# Residue replacements in a nanobody against a viral head-tail joining protein

The target was a viral head-tail joining protein: MSIFTDAQRKTTEKIQQYGGALRVVRTSPVDEVTGTGGVDTIVGSGKAIQTEYSTRAIDGDKIKVGDKRLLVEASVVLQEDDKVQFAGKIWTVKRIEELNLDGNTRIFAKVQVRA

The starting nanobody, numbered sequentially rather than by an antibody scheme, was: EVQLQASGGGLVQAGGSLRLSCAASGSLFPMYTMAWYRQSPGKERELVAKSWDSDTEYADSVKGRFTISNDAAKNTVDLQMNSLKPEDTAVYYCNADLNGFYEDSSDEDQVWGQGTQVTVSS

Predicted complex (target, then binder):
């Protein structure tokens, strides 16, 4: 067992204990020839903890007033522009930063979201 | 926004003890690595101790003399400093860091408290 697998386990336990439910919604690609696709599906669920950006981090460009940071357990796979349901709101994913120090073990994700 | 408030500094004679305390205002959850740093005049700020979950790490210069501990119920992290030396004189800062146990973090992932002065007289 690597130290990174242990870190993933400990981090997941904390997010599961203190976090709230998160659901991930994706829109399937549209096939231009057939006109099929464009359907929203729930592609994942798990737990996340909501935190705030510091006033120092908010620059009005990259990180805007009202943006939140979600700490998302490793089992949840996200893409930029996904919609997530969390804390009674619908959020758009703006940026994803994964903590993955060995390239093989995703410990958790820090996710910038905007309502 | 999480804010950290450090307290407990002061003047003490060499060989004495002090206990620093850091309290969070706002939601501070156990994902953060809590740490104490210190900075002496003319020197760079240095790590003193850090704690995440049940894991701790100490600077070599303080091992055996300082103990970091957390209290999740009180939302605090403390630094018990024993056998103090004049070399421990510094401003002490509390820090919370989302990546702090595994790698250096960017400014957006860290929260710093105001410093508290510790002065150890010989």
């Amino acid at each position: 067992m690597s130290i990174f697998t242990d870190a993933q386990r400990k981090t997941t336990e904390k997010i599961q204990q203190y976090g709230g439910a998160l659901r991930v919604v994706r829109t399937s690609p549209v096939d231009e020839v057939t006109g099929t696709g464009g359907v929203d599906t729930i592609v994942g669920s798990g737990k996340a903890i909501q935190t705030e950006y510091s006033t120092r981090a908010i620059d009005g460009d990259k990180i805007k007033v009202g943006d939140k940071r979600l700490l998302v357990e490793a089992s949840v796979v996200l893409q930029e522009d996904d919609k997530v349901q969390f804390a009674g709101k619908i959020w758009t994913v703006k940026r994803i930063e994964e903590l993955n120090l060995d390239g093989n073990t995703r410990i958790f994700a820090k996710v910038q979201v905007r309502a | 926004e999480v804010q950290l408030q450090a307290s407990g500094g002061g003047l003490v004679q060499a060989g004495g003890s002090l206990r620093l305390s850091c309290a969070a205002s706002g939601s501070l959850f156990p994902m953060y690595t809590m740490a104490w740093y210190r900075q002496s005049p003319g020197k760079e700020r240095e790590l003193v101790a850090k704690s995440w979950d049940s894991d701790t790490e100490y600077a070599d210069s303080v091992k055996g003399r300082f103990t970091i501990s957390n209290d999740a119920a009180k939302n605090t992290v403390d630094l018990q400093m024993n056998s103090l030396k004049p070399e421990d004189t510094a401003v002490y800062y509390c820090n919370a860091d989302l990546n702090g146990f595994y790698e250096d973090s960017s400014d957006e992932d860290q929260v710093w408290g105001q410093g508290t002065q510790v002065t150890v007289s010989s």

Every structure and binding effect described here was computed, not measured.

## Step 1: Tyr32Asn

The nanobody's Tyr32, in CDR1, only grazed the target's Thr51 and Arg69. Replacing it with asparagine was predicted to diminish binding greatly, and the starting sequence remained the working design. No reliable pose emerged. Such light contacts hardly explain the loss, though the ring may have supported the binding loops.

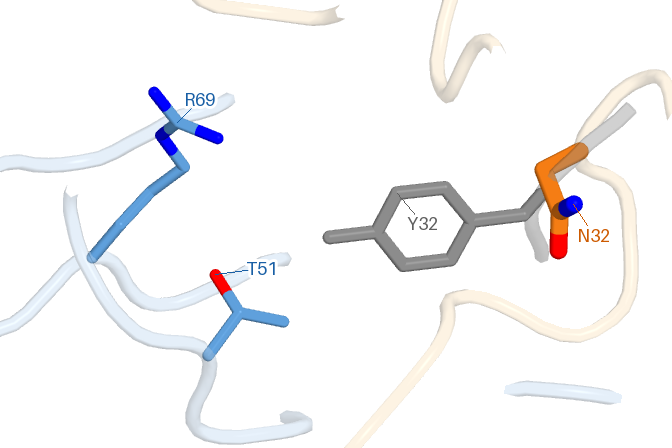
Tyr32Asn is shown near Thr51 and Arg69, with the old side chain gray, the new one orange and target residues blue. The close-ups each come from a single predicted structure, whose polar contacts are dashed; the text counts only contacts that most of the models share.

## Step 2: Pro30Trp + Tyr102Leu

Pro30 in CDR1 rested against the target's Lys14 and Tyr18, while Tyr102 in CDR3 covered its Ala7, Leu99 and Leu101. The variant was less likely to bind, by the model, and was dropped.

Trp30 added target Ile49, but Leu102 kept only Leu99. The pose shifted, and the binder's Phe29 and Met31 lost contacts. Crowding at position 30 or poorer coverage at 102 could have been responsible.

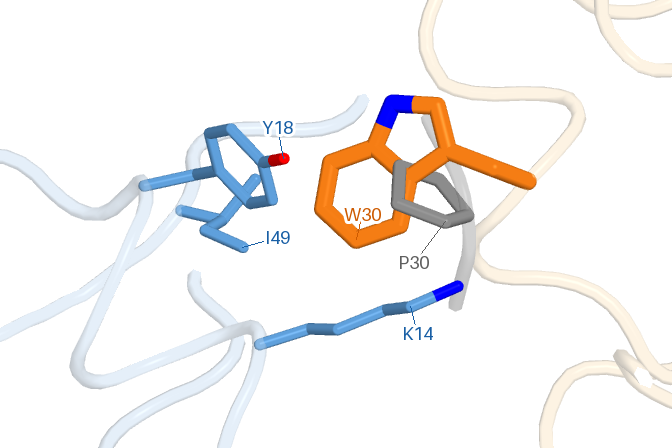
Pro30Trp is shown with target Lys14, Tyr18 and Ile49.

## Step 3: Asp55Tyr + Leu98Phe

Asp55 in CDR2 formed a salt bridge with target Lys10, and Leu98 in CDR3 nestled against target Arg69, Leu71 and Lys110. Two aromatic replacements were predicted to diminish binding and were not kept. The complex could not be modelled with confidence, but lost charge pairing and extra bulk were both plausible costs.

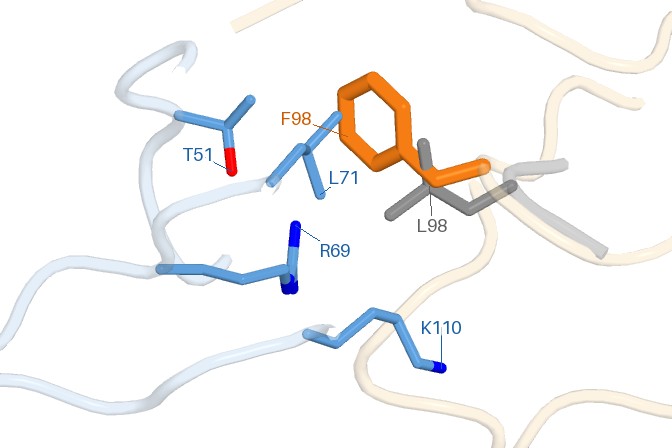
Leu98Phe is shown with target Thr51, Arg69, Leu71 and Lys110.

## Step 4: Trp52Tyr + Asp109Gln

Trp52 in CDR2 lay along target Lys10 and Lys14. Asp109 in CDR3 made salt bridges to target Arg69 and Lys110, close to the like-charged Glu97. By the model, this variant was less likely to bind, so the working design stood. Its pose was uncertain. A smaller ring or the missing salt bridges may have outweighed any relief of repulsion.

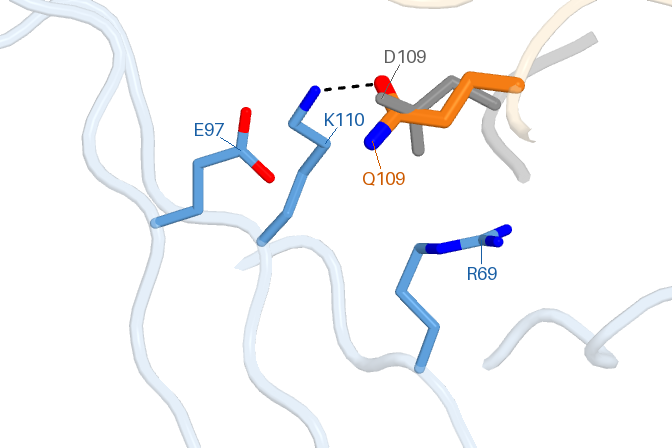
Asp109Gln is shown with target Arg69, Glu97 and Lys110.

## Step 5: Leu98Phe

Here only the binder's Leu98, which touched target Arg69, Leu71 and Lys110, was replaced. Phenylalanine alone diminished predicted binding, and leucine stayed.

The ring kept Leu71 and reached target Thr51 but left Arg69 and Lys110, while the binder's Glu1 and Phe29 lost contacts. It probably fitted this spot poorly, which could also account for some of the loss in step 3.

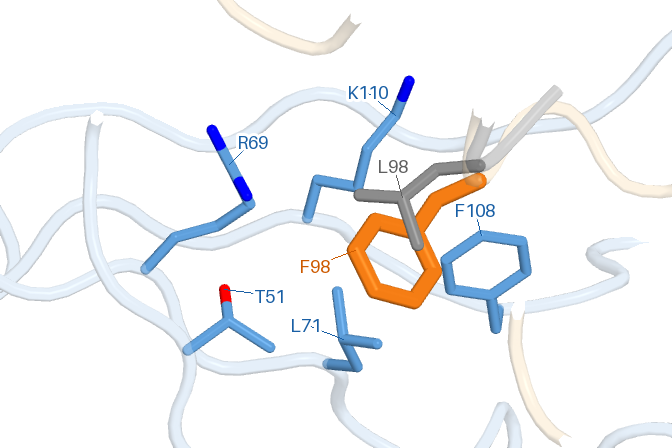
Leu98Phe is shown with target Thr51, Arg69, Leu71, Phe108 and Lys110.

## Step 6: Leu28Arg + Tyr102Trp

Leu28 in CDR1 had no lasting partner, whereas Tyr102 touched target Ala7, Leu99 and Leu101. Together the replacements were predicted to boost binding, and both entered the working design.

Arg28 leaned on target Tyr18, and Trp102 kept all three of tyrosine's partners. The binder's Pro30 traded packing on Lys14 for a backbone hydrogen bond, Trp52 gained target Thr11, and Phe29 left target Ile49 and Thr51. The larger indole may have covered the nonpolar patch better, though this step did not separate the two replacements.

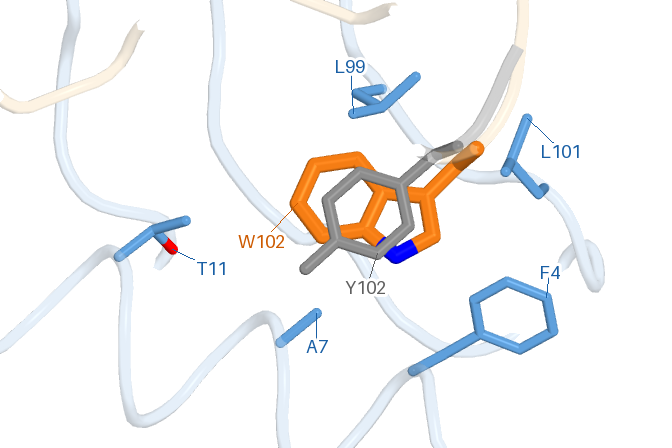
Tyr102Trp is shown with target Phe4, Ala7, Thr11, Leu99 and Leu101.

## Step 7: Arg28Met + Leu98Val

Arg28 touched target Tyr18, and Leu98 sat against target Arg69, Leu71 and Lys110. Predicted binding was about the same, and neither replacement was adopted. Met28 found no steady partner, while Val98 exchanged Arg69 for target Phe108. A smaller aliphatic side chain seemed tolerable where an aromatic ring had not been.

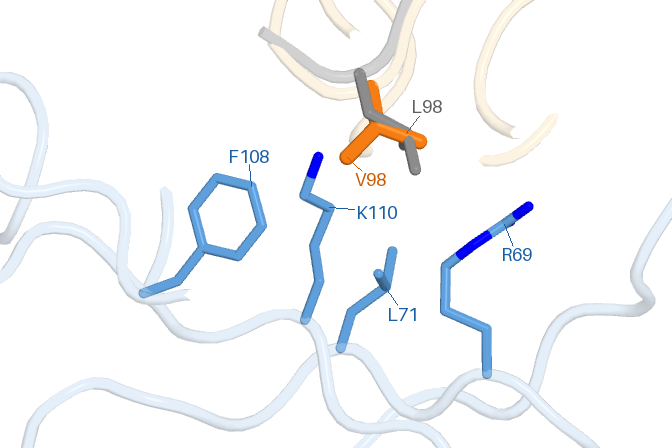
Leu98Val is shown with target Arg69, Leu71, Phe108 and Lys110.

## Step 8: Arg28Leu + Asp107Glu

This step returned Arg28, beside target Tyr18, to leucine and lengthened Asp107, a CDR3 residue without steady contacts. The model found the variant about as likely to bind, leaving the working design unchanged.

Leu28 lost Tyr18, and Glu107 formed a salt bridge with target Arg56. Arginine had now been removed twice without evident cost, pointing to Trp102 as the main contributor in step 6, although the accompanying replacements could have compensated.

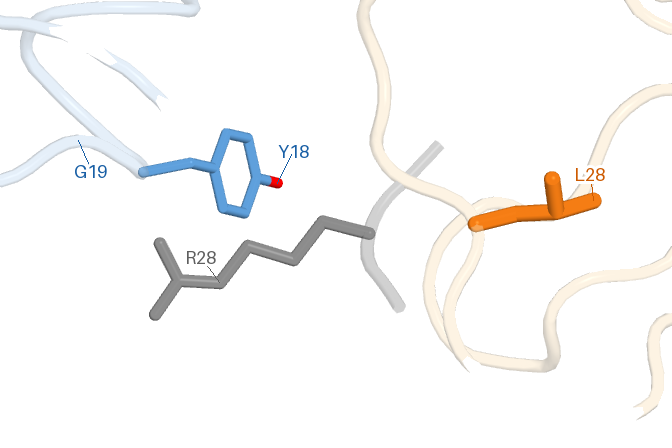
Arg28Leu is shown with target Tyr18 and Gly19.

## Step 9: Pro30Ser

The binder's Pro30 touched target Tyr18 and made a backbone hydrogen bond to Lys14. Serine was predicted to boost binding and was carried forward.

Both contacts survived, and new ones appeared elsewhere. Framework Val2 met target Glu52 and Ser54, and Ser27 in CDR1 hydrogen-bonded to the Glu52 backbone. Proline's ring restricts the backbone, so removing it may have let CDR1 settle more closely against the target.

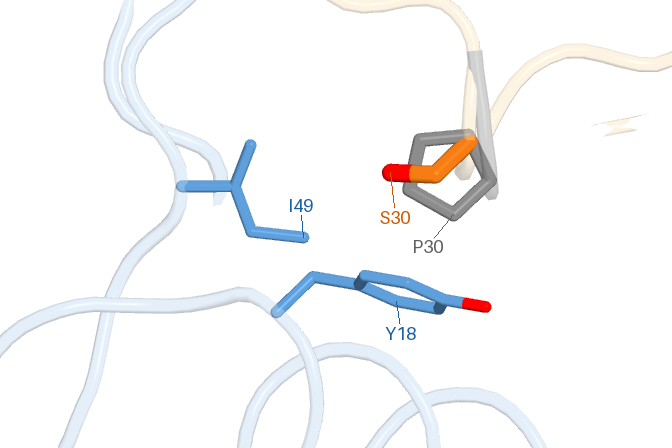
Pro30Ser is shown with target Tyr18 and Ile49.

## Step 10: Ser30Thr + Asp109Met

Ser30 contacted target Lys14 and Tyr18, while Asp109 paired with target Arg69 and Lys110. The variant was far less likely to bind, by the model, and was discarded.

Thr30 lost the backbone hydrogen bond. Met109 still touched Lys110 but could form neither salt bridge, and the binder's Glu108 lost its own bridge to target Lys62. Broken charge pairing was a likely cause, though threonine's branching may have contributed.

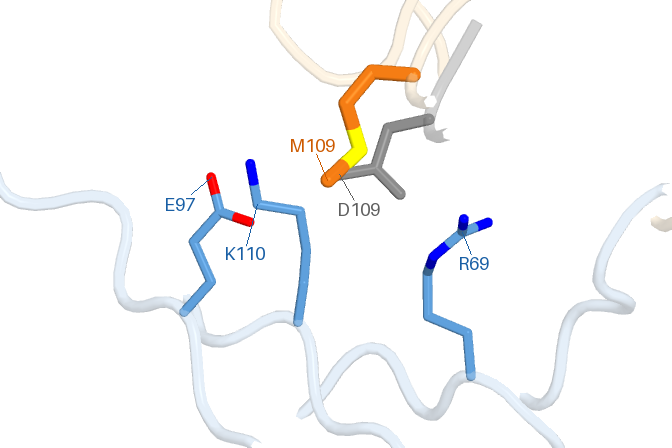
Asp109Met is shown with target Arg69, Glu97 and Lys110.

## Step 11: Ser27Thr + Glu103Ile

Ser27 touched target Glu52 and bonded to its backbone, and Glu103 in CDR3 lay against target Leu99 and Leu101. Predicted binding diminished, so the pair was set aside. Both new residues kept the same contacts, which left the loss unexplained.

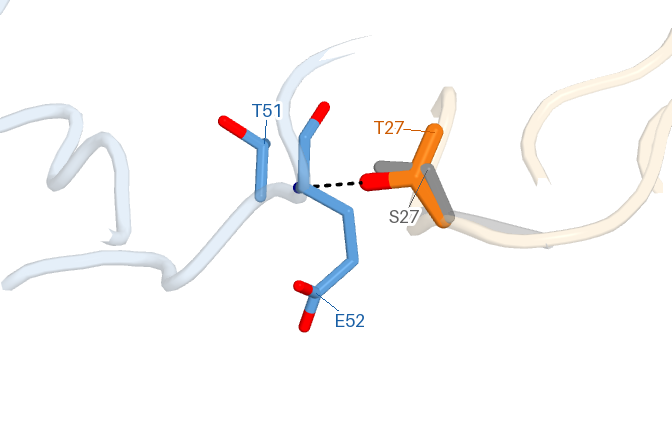
Ser27Thr is shown with target Thr51 and Glu52.

## Step 12: Ser27Thr

Ser27, the partner of target Glu52, was now replaced alone. Predicted binding was essentially unchanged, and serine stayed. Threonine, which also carries a hydroxyl, preserved the hydrogen bond. This implicated Glu103Ile in the previous loss, perhaps because a bulky branch near the backbone suited CDR3 poorly.

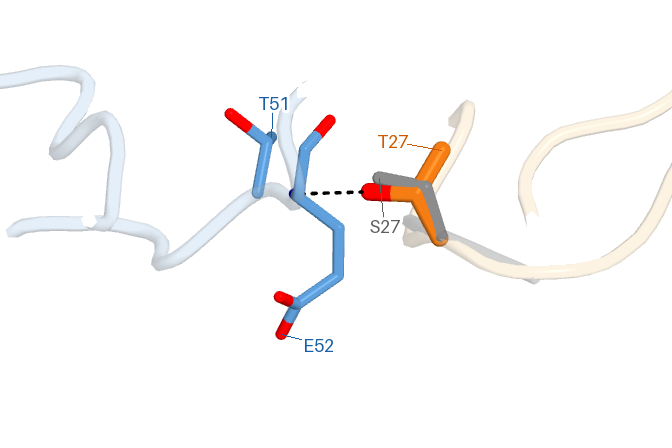
Ser27Thr appears beside target Thr51 and Glu52.

## Step 13: Leu98Glu + Ser105Gln

Leu98 pressed against target Arg69, Leu71 and Lys110, while Ser105 in CDR3 only brushed Lys110. The replacements were predicted to diminish binding sharply and were rejected. No dependable pose was found. Despite the positive charges nearby, burying a carboxylate against Leu71 would probably be costly.

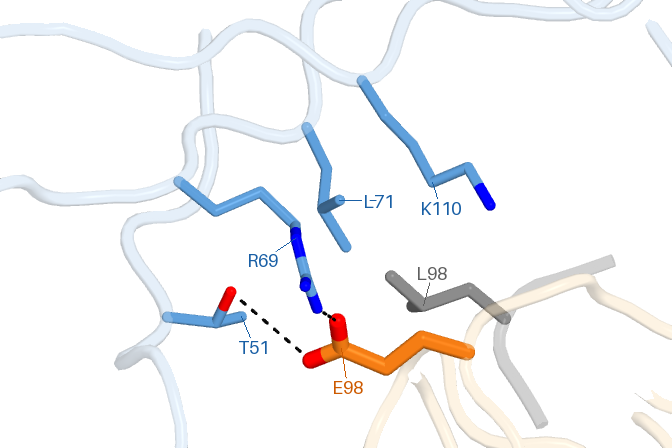
Leu98Glu is shown with target Thr51, Arg69, Leu71 and Lys110.

## Step 14: Tyr32Gln + Trp102Gln

Tyr32 lightly touched target Thr51 and Arg69, and Trp102 covered target Ala7, Leu99 and Leu101. With two glutamines, the nanobody was much less likely to bind, by the model, and both rings were retained. Its placement was unresolved. The result echoed the earlier losses of these rings in steps 1 and 2, without showing which mattered more.

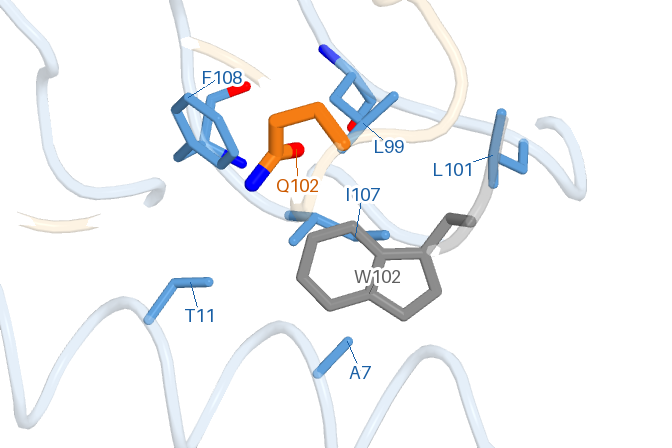
Trp102Gln, overlaid on the earlier design's pose, is shown with target Ala7, Thr11, Leu99 and Leu101.

## Step 15: Glu103Leu + Asp109Gln

Glu103 touched target Leu99 and Leu101, and Asp109 bridged target Arg69 and Lys110. Predicted binding fell steeply, and the working design stood. The model gave no trustworthy pose. Every variant that neutralized Asp109 had fared worse, suggesting that its charge mattered, although each carried a second replacement.

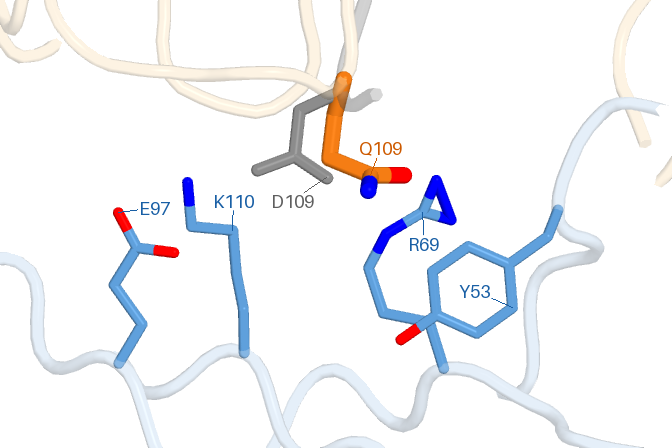
Asp109Gln, overlaid on the earlier design's pose, is shown with target Tyr53, Arg69, Glu97 and Lys110.

## Step 16: Ser27Ile + Asp53Glu

Ser27 bonded to the backbone of target Glu52, while Asp53 in CDR2 formed a salt bridge with target Lys14. This pair was predicted to diminish binding greatly and was not adopted.

Ile27, lacking a hydroxyl, lost its hold on the target. Glu53 kept its bridge and also touched target Lys10, but the binder's Asp109 lost its bridge to Arg69. Either the missing hydrogen bond or the longer acid may have unsettled the wider interface.

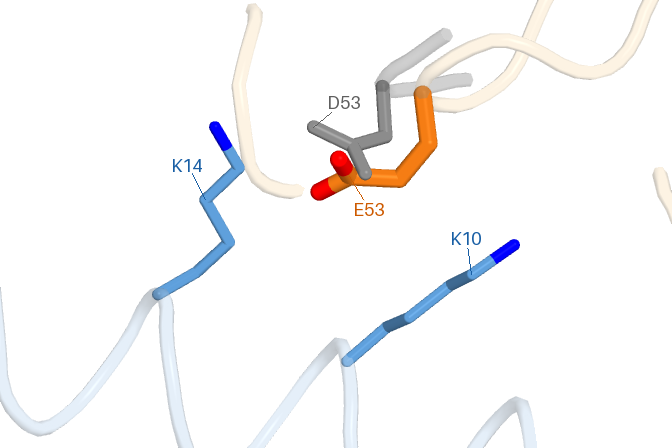
Asp53Glu is shown with target Lys10 and Lys14.

## Step 17: Glu103Ala + Asp104Ser

Glu103 rested on target Leu99 and Leu101, and its CDR3 neighbor Asp104 had no steady contact. The variant was more likely to bind, by the model, and became the working design.

Ala103 touched only Leu101. The binder's Trp102 exchanged Leu101 for target Thr11, and Glu1 gained a hydrogen bond to the backbone of target Thr55. Shedding two charges beside a nonpolar patch, without adding bulk, may have eased its burial. Neither replacement was tested alone.

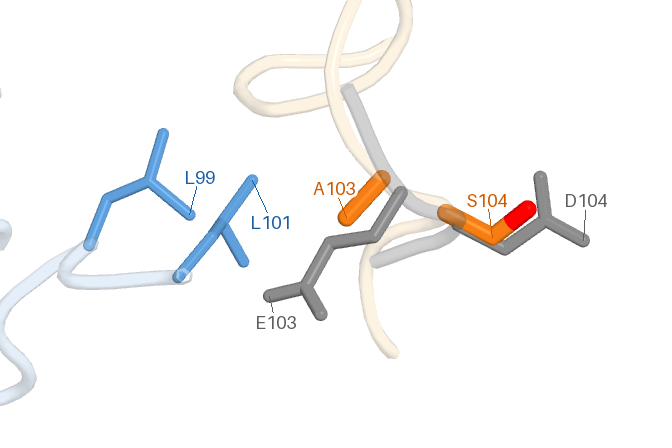
Glu103Ala + Asp104Ser is shown with target Leu99 and Leu101.

## Step 18: Leu98Glu + Ser105Thr

Leu98 still contacted target Arg69, Leu71 and Lys110, with Ser105 just reaching Lys110. The model made this variant far less likely to bind, and it was dropped. Again there was no reliable pose. Glutamate at 98, shared with step 13, was the likelier cause, though position 105 changed both times.

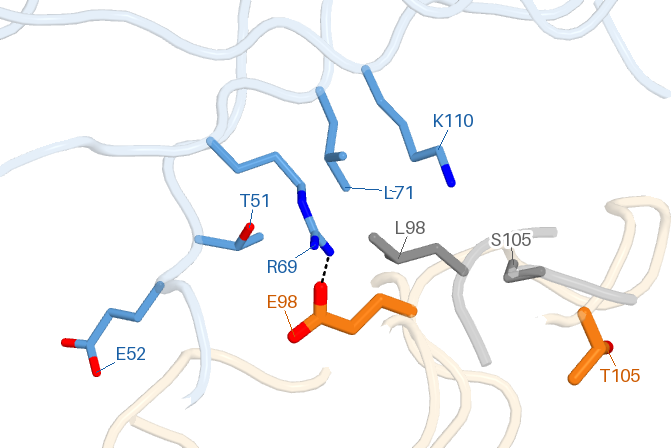
Leu98Glu + Ser105Thr is shown with target Thr51, Glu52, Arg69, Leu71 and Lys110.

## Leu28Arg + Pro30Ser + Tyr102Trp + Glu103Ala + Asp104Ser

The best design came from step 17 and was predicted to be far more likely to bind than the start: EVQLQASGGGLVQAGGSLRLSCAASGSRFSMYTMAWYRQSPGKERELVAKSWDSDTEYADSVKGRFTISNDAAKNTVDLQMNSLKPEDTAVYYCNADLNGFWASSSDEDQVWGQGTQVTVSS

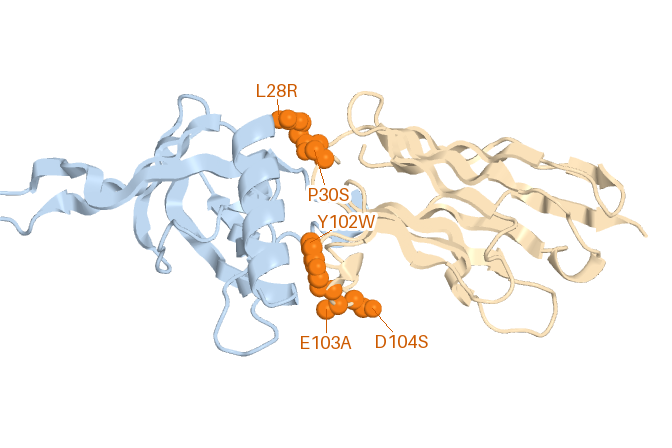
The whole complex is shown with the target pale blue, the binder pale orange and side chains that differ from the start as orange spheres.

## What this target wants from a binder

The predictions favored acids facing the target's basic residues: Asp53 with Lys14, Asp55 with Lys10, Glu108 with Lys62 and Arg95, and Asp109 with Arg69 and Lys110. Nonpolar packing came from the binder's Met31 and Trp52 along the target helix bearing Thr11 and Lys14, leucine or perhaps valine at 98 against target Leu71, and tryptophan at 102 beside target Ala7 and Thr11.

Around these contacts, the model preferred a binder with a small hydroxyl side chain at 27, serine at 30, small uncharged residues at 103 and 104, and tyrosine at 32, which ultimately hydrogen-bonded to target Arg69. Position 28 appeared tolerant.

The predictions argued against phenylalanine or glutamate at 98 and against losing the ring at 32. On the evidence of paired replacements, they also disfavored losing the ring at 102, neutralizing Asp109, or placing a bulky aliphatic side chain at 27 or 103.